Reading mutations in a minibinder against methylmalonyl-CoA epimerase

Target, a bacterial methylmalonyl-CoA epimerase: MLNVEHIGIAVKSLSQSVPLFEKLLNAECYKTETVESEAVNTAFFQKGETKIELLESTKAEGVISKFIEKKGEGIHHIAFAVTDIYAEMQRLKAEGFILLNEQPKKGADNKLVCFLHPKSTNSILVELCQEDGEG

Starting binder, 69 residues: QKSFEEVEKQFRAEMRERERETLKNYGIGDEDDEDDEEFFDAFIFANKDEAEDVFENLLIQYERERKRQ

Structure prediction before any mutation:
């Protein structure tokens, strides 16, 4: 397990939170995207090797809106970069962590991802993200 | 419309069944967890592509049944 690859943060409003995080990070948001299939608007910041992703729900009943309703605004998930996702999944399973995916899934940019169940990770959704090296 | 509500109800039931199947190898039941809804939402997020397919398939089945009338 290497560095934090990104942190997803649930926010109520990008129009309010983007300027706040630009001041906090002393960096501009470099991209915003609407992901219709996920019902999420995302604003992206890069700080060193770690991305900050602000997540705003586009629907009142979306996953991010439900998260905010129950827990308020805050960190929704943390992604860690891994060199060998299959090996890391086996190691974590042996240590007693619970995998939400039995096999790695293909994510954006040919990355492989696997999520850990929050019950086994102190109520935080954790993602493993294999960096694209060879494909 | 109440038919759309039925599709949503079936969707959530199907996804909870998939959650239960995924977790049964870890010996996790639903016996002691008030946070079950939070964990279910995390499961949905972790499996959003499958969730979208399930929802779309339920909509297709609903439309097919309506046209049978």
């Amino acid at each position: 397990m290497l560095n934090v690859e990104h942190i997803g943060i649930a926010v109520k409003s990008l129009s309010q939170s983007v300027p706040l995080f630009e001041k906090l990070l002393n960096a501009e948001c470099y991209k915003t995207e609407t992901v219709e299939s996920e019902a999420v608007n995302t604003a992206f910041f890069q700080k060193g090797e770690t991305k900050i992703e602000l997540l705003e729900s586009t629907k009142a009943e979306g996953v991010i809106s439900k998260f905010i309703e129950k827990k308020g605004e805050g960190i929704h998930h943390i992604a860690f970069a891994v060199t060998d996702i299959y090996a890391e999944m086996q190691r974590l399973k042996a240590e007693g962590f619970i995998l939400l995916n039995e096999q790695p899934k293909k994510g954006a940019d040919n990355k492989l991802v696997c999520f850990l169940h929050p019950k086994s990770t102190n109520s935080i959704l954790v993602e493993l993200c294999q960096e694209d090296g060879e494909g | 419309q109440k038919s759309f509500e039925e599709v949503e109800k079936q969707f959530r039931a199907e996804m909870r069944e998939r959650e239960r199947e995924t977790l049964k190898n870890y010996g996790i039941g639903d016996e002691d967890d008030e946070d079950d809804e939070e964990f279910f939402d995390a499961f949905i997020f972790a499996n959003k592509d499958e969730a979208e397919d399930v929802f779309e398939n339920l909509l297709i089945q609903y439309e097919r049944e309506r046209k049978r009338q």

The target site includes helical residues Val63, Lys66, Phe67, Lys70, Lys71, Pro118 and Lys119, strand residues His76, His77 and Phe115, and loop residues Ile98, Leu100 and His117. The binder has three helices. All structures and binding effects here are computed, not measured. Each variant mutates the current lead, initially the starting binder, and is compared with it.

What does E38S, in helix 2, do?

Result: The calculation finds essentially no difference, and the lead stays. Binder Glu38 forms a salt bridge with target Lys71, whereas serine merely rests against it. The charge pair therefore seems dispensable.

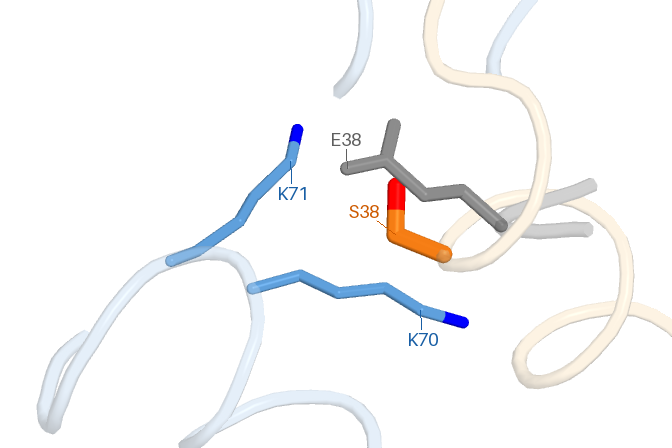
E38S near target Lys70 and Lys71, with the old side chain gray, the new one orange and target residues blue. Here and below, any dashes link polar atoms that lie close in one sampled model; the text goes by what most predictions agree on, which may be fewer bonds.

How does G29E/K48G, in a loop and helix 3, fare?

Result: It is computed to be favorable and becomes the current lead. Binder position 29 has no lasting target contact either way. Binder Lys48 lies against target Glu38, while glycine only grazes target Ser37 and Lys105. Elsewhere, binder Glu19 gains a hydrogen bond to target His117. The contacts do not clearly explain the gain.

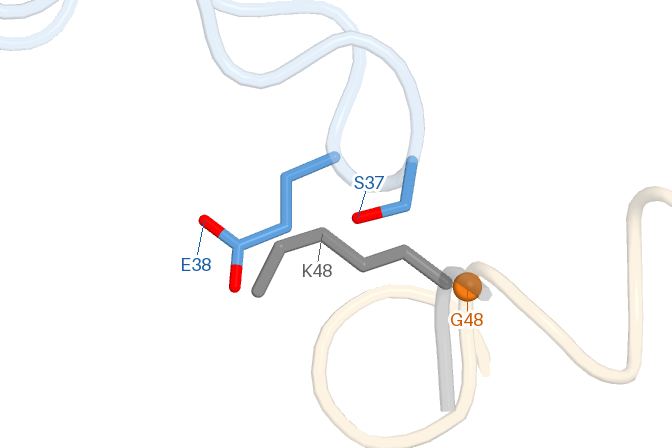
K48G beside target Ser37 and Glu38.

What follows from L23K/E52D, in helices 1 and 3?

Result: The calculation strongly disfavors it and cannot place the binder reliably. In the lead, binder Leu23 sits against target Ile98 and His117, while binder Glu52 only brushes target Lys59. A charge on that largely nonpolar patch is the likelier problem, though neither mutation is tried alone.

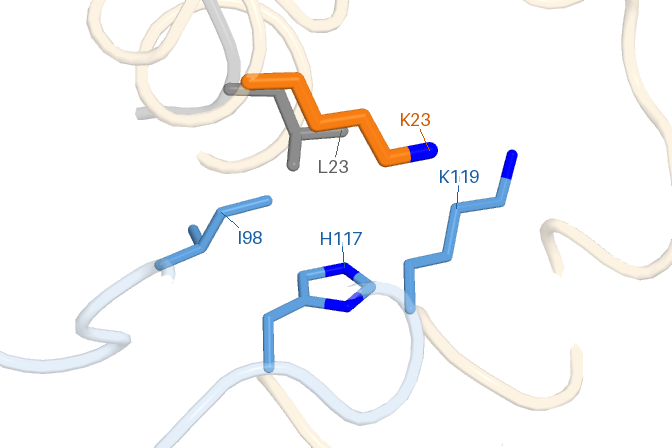
L23K with target Ile98, His117 and Lys119.

How does E38Q/F39D, in helix 2, compare?

Result: It is computed to be very unfavorable, with no dependable binding geometry. The lead's Phe39 covers target His117, Pro118, Lys119 and Ser123, which a small, charged aspartate could hardly do. Since serine is tolerated at binder position 38, losing the ring is the more probable cause.

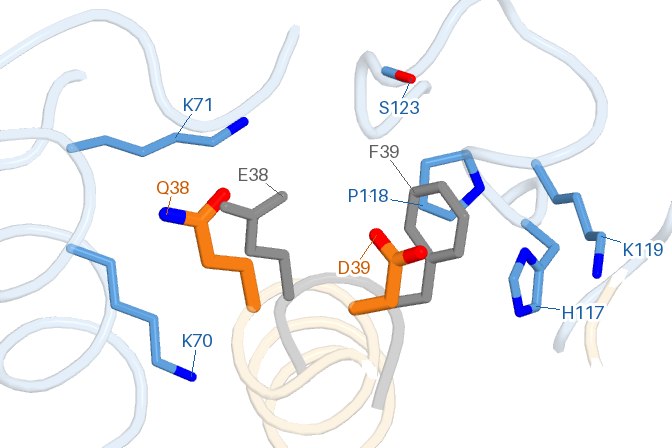
F39D and E38Q laid onto the earlier design's pose, near target Lys71, His117, Pro118 and Lys119.

What about E19Q/E37Q/E38P/I44L, across helices 1 and 2?

Result: This variant is heavily disfavored by the calculation, and its placement is uncertain. In the lead, Glu19 hydrogen-bonds to target His117, Glu37 skims target Lys70, Glu38 pairs with target Lys71 and Ile44 meets target Val63. Proline may distort helix 2, but the four effects cannot be separated.

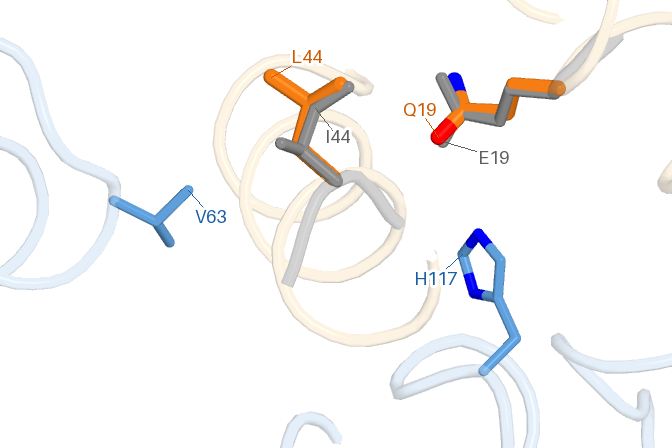
E19Q and I44L with target His117 and Val63.

What is the effect of Y26F/E29Y, in helix 1 and the following loop?

Result: The computed effect is sharply unfavorable, leaving no trustworthy model of the complex. Binder Tyr26 lies against target Lys93, Phe97 and Ile98 and hydrogen-bonds to the backbone of target Leu99. Phenylalanine lacks the hydroxyl, which may matter, but a bulky tyrosine replacing the binder's non-contacting Glu29 could also be responsible.

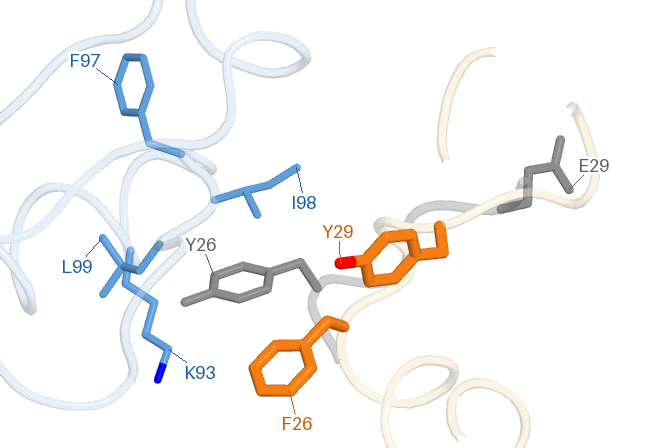
Y26F and E29Y laid onto the earlier design's pose, near target Lys93, Phe97, Ile98 and Leu99.

How is F39Y/F43M, in helix 2, judged?

Result: It is computed to be unfavorable. Binder Tyr39 keeps the contacts with target His117, Pro118 and Lys119 and now hydrogen-bonds to target Ser123. Binder Met43 touches target Leu100, as phenylalanine does. The contacts offer no clear explanation, and an added hydrogen bond evidently need not bring a predicted gain.

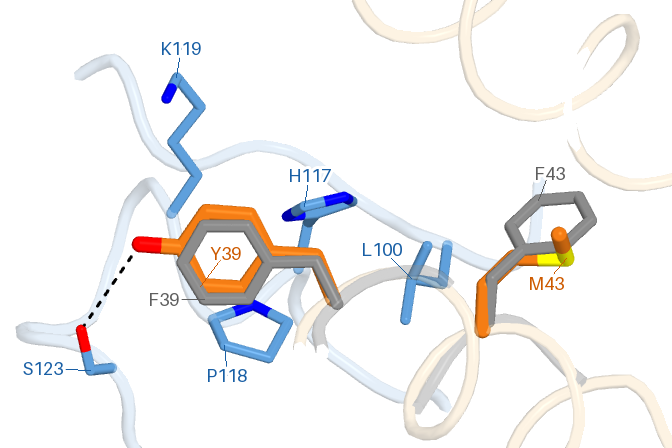
F39Y and F43M with target Leu100, His117, Pro118, Lys119 and Ser123.

Where does R12W/E38F, in helices 1 and 2, stand?

Result: The calculation favors it, making it the current lead. Binder Arg12 places a positive charge near target Lys66, a repulsion that tryptophan removes while making only slight contact. Binder Phe38 gives up the salt bridge but nestles against target Phe67, Lys71 and Pro118. Both reduced repulsion and wider nonpolar contact plausibly contribute.

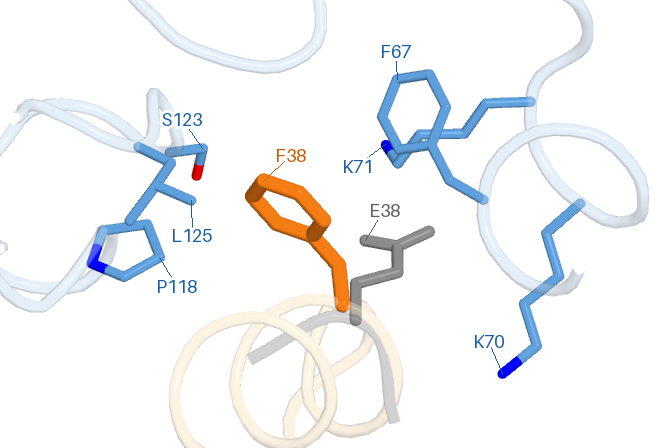
E38F among target Phe67, Lys71 and Pro118.

What happens with T22F/F40L/D41Y/F45Y, across helices 1 and 2?

Result: The set is computed to be favorable and is carried forward. Binder Thr22 only grazes target Leu99, whereas phenylalanine reaches target Ile98 and Leu100. Binder Tyr41 trades aspartate's salt bridge to target Lys70 for contact with target Val63, still touching Lys66. Binder Tyr45 keeps phenylalanine's place among target Glu38, Val63, Ile64, His76, His77 and Phe115, adding a hydrogen bond to that glutamate. Binder position 40 stays off the target. Better coverage of nonpolar surface may explain the gain, but no single mutation can be credited.

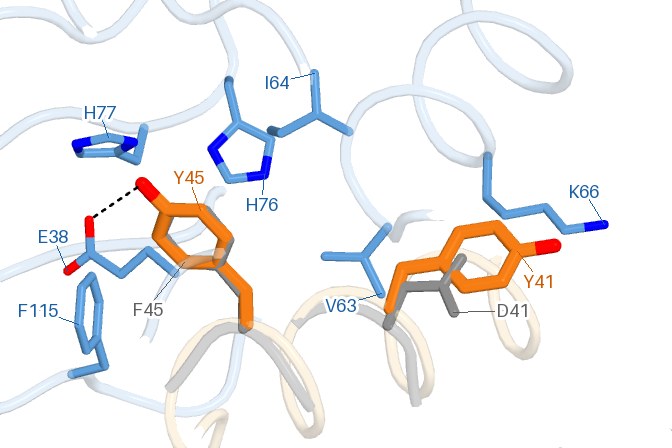
F45Y and D41Y with target Glu38, Val63, Lys66, His76, His77 and Phe115.

How does F38L/Y45Q, in helix 2, perform?

Result: It is strongly disfavored by the calculation. Binder Gln45 retains the hydrogen bond to target Glu38 but loses target Ile64, His76, His77 and Phe115. Binder Leu38 touches target Phe67, Lys70 and Lys71 but no longer Pro118. The hydrogen bond apparently cannot compensate for the two missing rings.

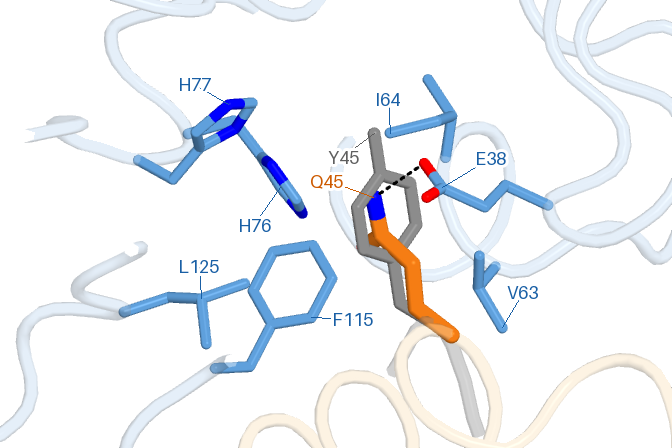
Y45Q with target Glu38, Val63, Ile64, His76, His77 and Phe115.

What comes of A42M/G48K, in helices 2 and 3?

Result: The pair is computed to be highly unfavorable. Binder Met42 adds target Phe67 to alanine's contacts with Pro118 and Leu125, and the restored Lys48 again meets target Glu38. However, binder Phe38 loses target Pro118, and binder Asp35 loses its polar links to target Lys71 and Ser123. Methionine may crowd its neighbors, although undoing the earlier K48G could also cost something.

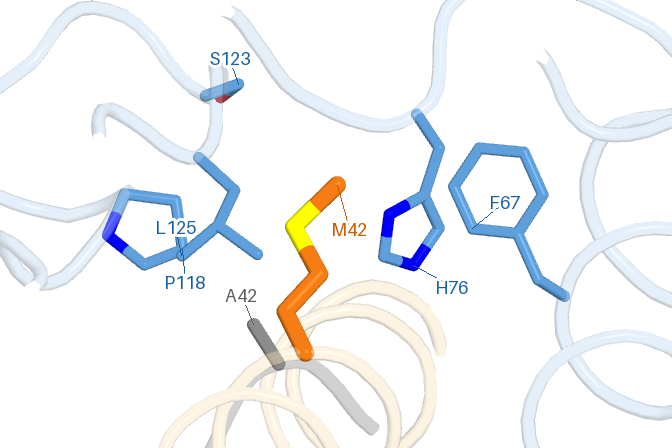
A42M beside target Phe67, Pro118 and Leu125.

How does the calculation treat E37A/F39L, in helix 2?

Result: It disfavors the variant by a wide margin. Binder Ala37 rests against target Lys70, which glutamate only skims. Binder Leu39 keeps target His117, Pro118 and Lys119 but loses Ser123, and the hydrogen bonds from binder Glu19 and Asp35 disappear. Nonpolar character alone may be insufficient here without phenylalanine's flat shape.

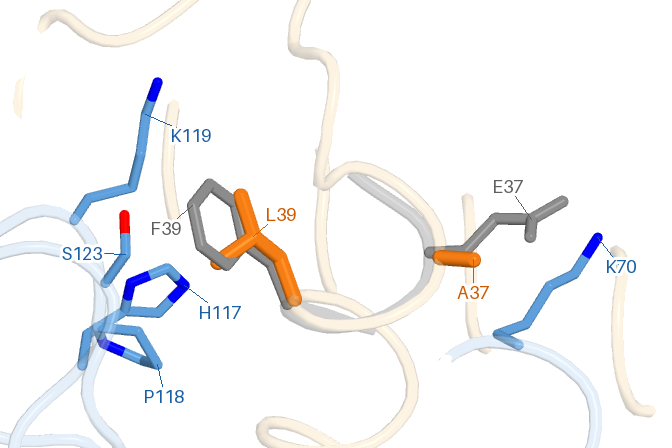
F39L and E37A with target Lys70, His117, Pro118, Lys119 and Ser123.

What does Y41K/N47G, in helix 2 and the next loop, do?

Result: It is computed to be very unfavorable, and no reliable docked arrangement emerges. The lead's Tyr41 lies on target Val63 and Lys66, so lysine there would probably face repulsion from target Lys66 and Lys70. Binder Asn47 has only glancing contacts, though glycine could loosen its loop.

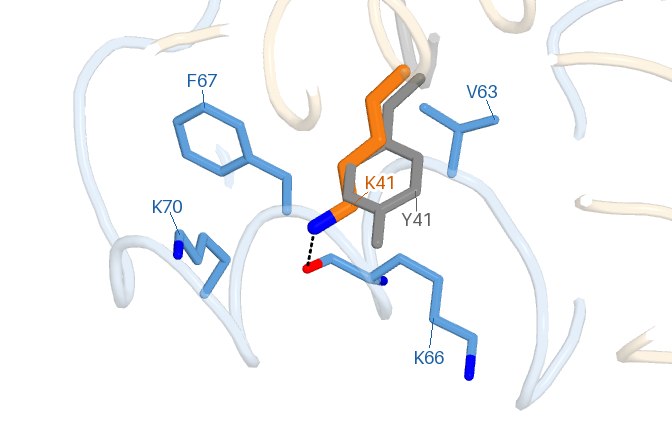
Y41K near target Val63, Lys66, Phe67 and Lys70.

How does E8D/E19Q/D35E/Y45T, across helices 1 and 2, fare?

Result: The calculation heavily disfavors it. Binder Asp8 gains a salt bridge to target Lys66, and Gln19 keeps the hydrogen bond to target His117. Binder Glu35, however, loses aspartate's links to target Lys71 and Ser123. Binder Thr45 touches target His76, Phe115 and Leu125 but not Glu38, Val63, Ile64 or His77, again suggesting that this pocket needs a large ring.

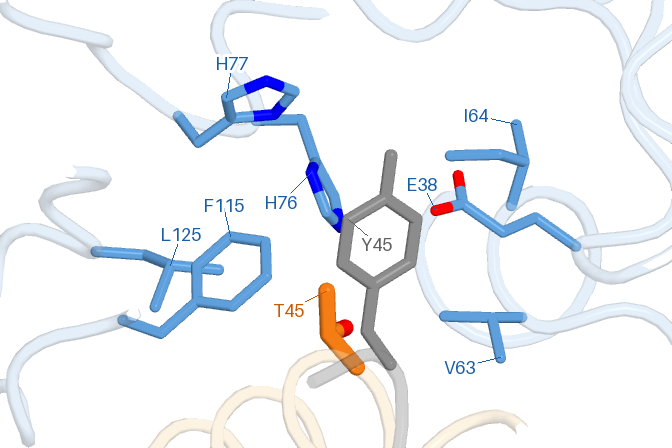
Y45T with target Glu38, Val63, His76, Phe115 and Leu125.

What about W12Y/F39E/F43Y/Y45D, across helices 1 and 2?

Result: Its computed effect is severely unfavorable, with the binder's position unresolved. The lead's Trp12 and Phe43 touch target Lys66 and Leu100, respectively, and both positions remain aromatic. The likelier damage comes from replacing binder Phe39 and Tyr45 with acids, particularly as Asp45 would approach target Glu38.

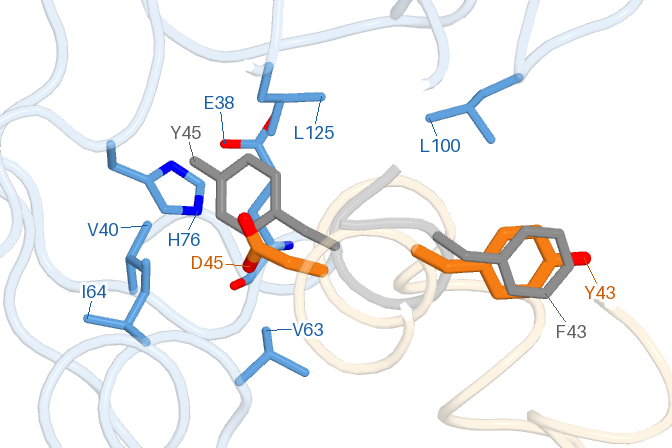
Y45D and F43Y laid onto the earlier design's pose, near target Glu38, Val63, His76 and Leu100.

What follows from E19H, in helix 1?

Result: It is favored by the calculation and becomes the current lead. Binder His19 hydrogen-bonds to target His117, just as glutamate does, and binder Tyr41 gains contact with target Phe67. The improvement belongs to this one mutation, though the contacts leave its cause unclear.

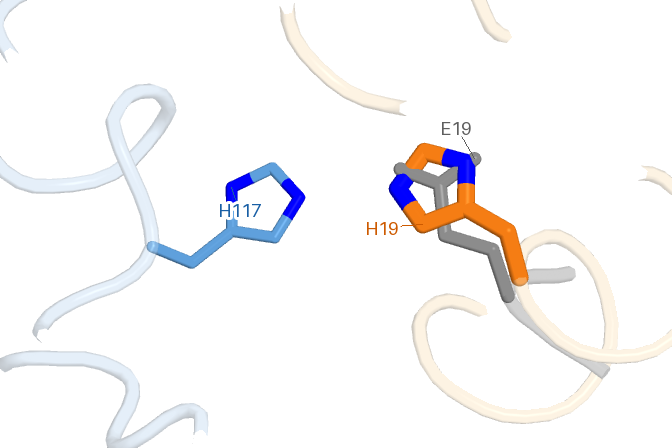
E19H beside target His117.

How does N25R/E52Q, in helices 1 and 3, compare?

Result: The computed effect is about neutral, so the lead stays. Binder Arg25 forms a salt bridge with target Glu102, where asparagine has no lasting contact, while binder Gln52 gives up the bridge to target Lys59. These changes may cancel, or both may matter little.

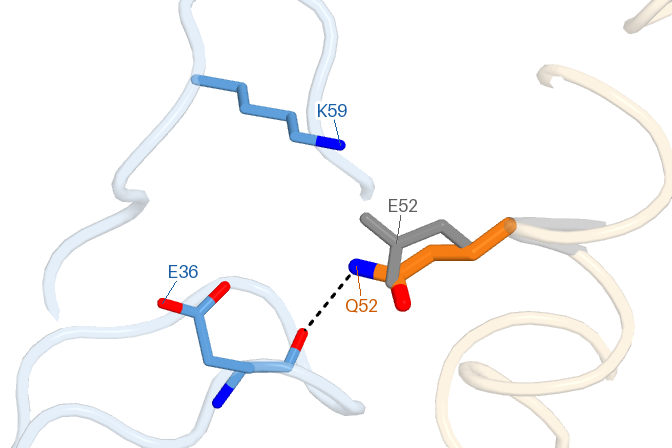
E52Q near target Glu36 and Lys59.

The best design carries R12W/E19H/T22F/G29E/E38F/F40L/D41Y/F45Y/K48G. It is computed to be far more favorable than the start, with a confidently modelled interface.

Final binder: QKSFEEVEKQFWAEMRERHREFLKNYGIEDEDDEDDEFFLYAFIYANGDEAEDVFENLLIQYERERKRQ

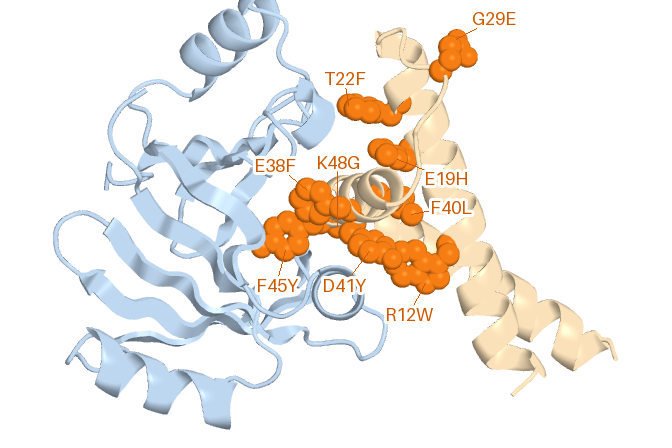
The whole final complex, with the target pale blue, the binder pale orange and side chains that differ from the start as orange spheres.

For this target, the predictions favor an aromatic face on binder helix 2: Phe38 against target Phe67 and Pro118, Phe39 over target His117 to Lys119, Tyr41 along target Val63 and Lys66, and Tyr45 filling the pocket by target His76 and Phe115 while hydrogen-bonding to target Glu38. They also favor keeping the small Ala42 and nonpolar Phe43 and Ile44. On helix 1, they support Phe22, Leu23 and Tyr26 over the target's Ile98 and His117 region, His19 as a hydrogen-bonding partner, and uncharged Trp12 near target Lys66.

The predictions argue against smaller or charged side chains at binder positions 39 and 45, lysine at 23 or 41, bulk at 42 and proline within helix 2, although each of these is seen only alongside other mutations. Overall, they appear to reward well-fitted rings more than added salt bridges.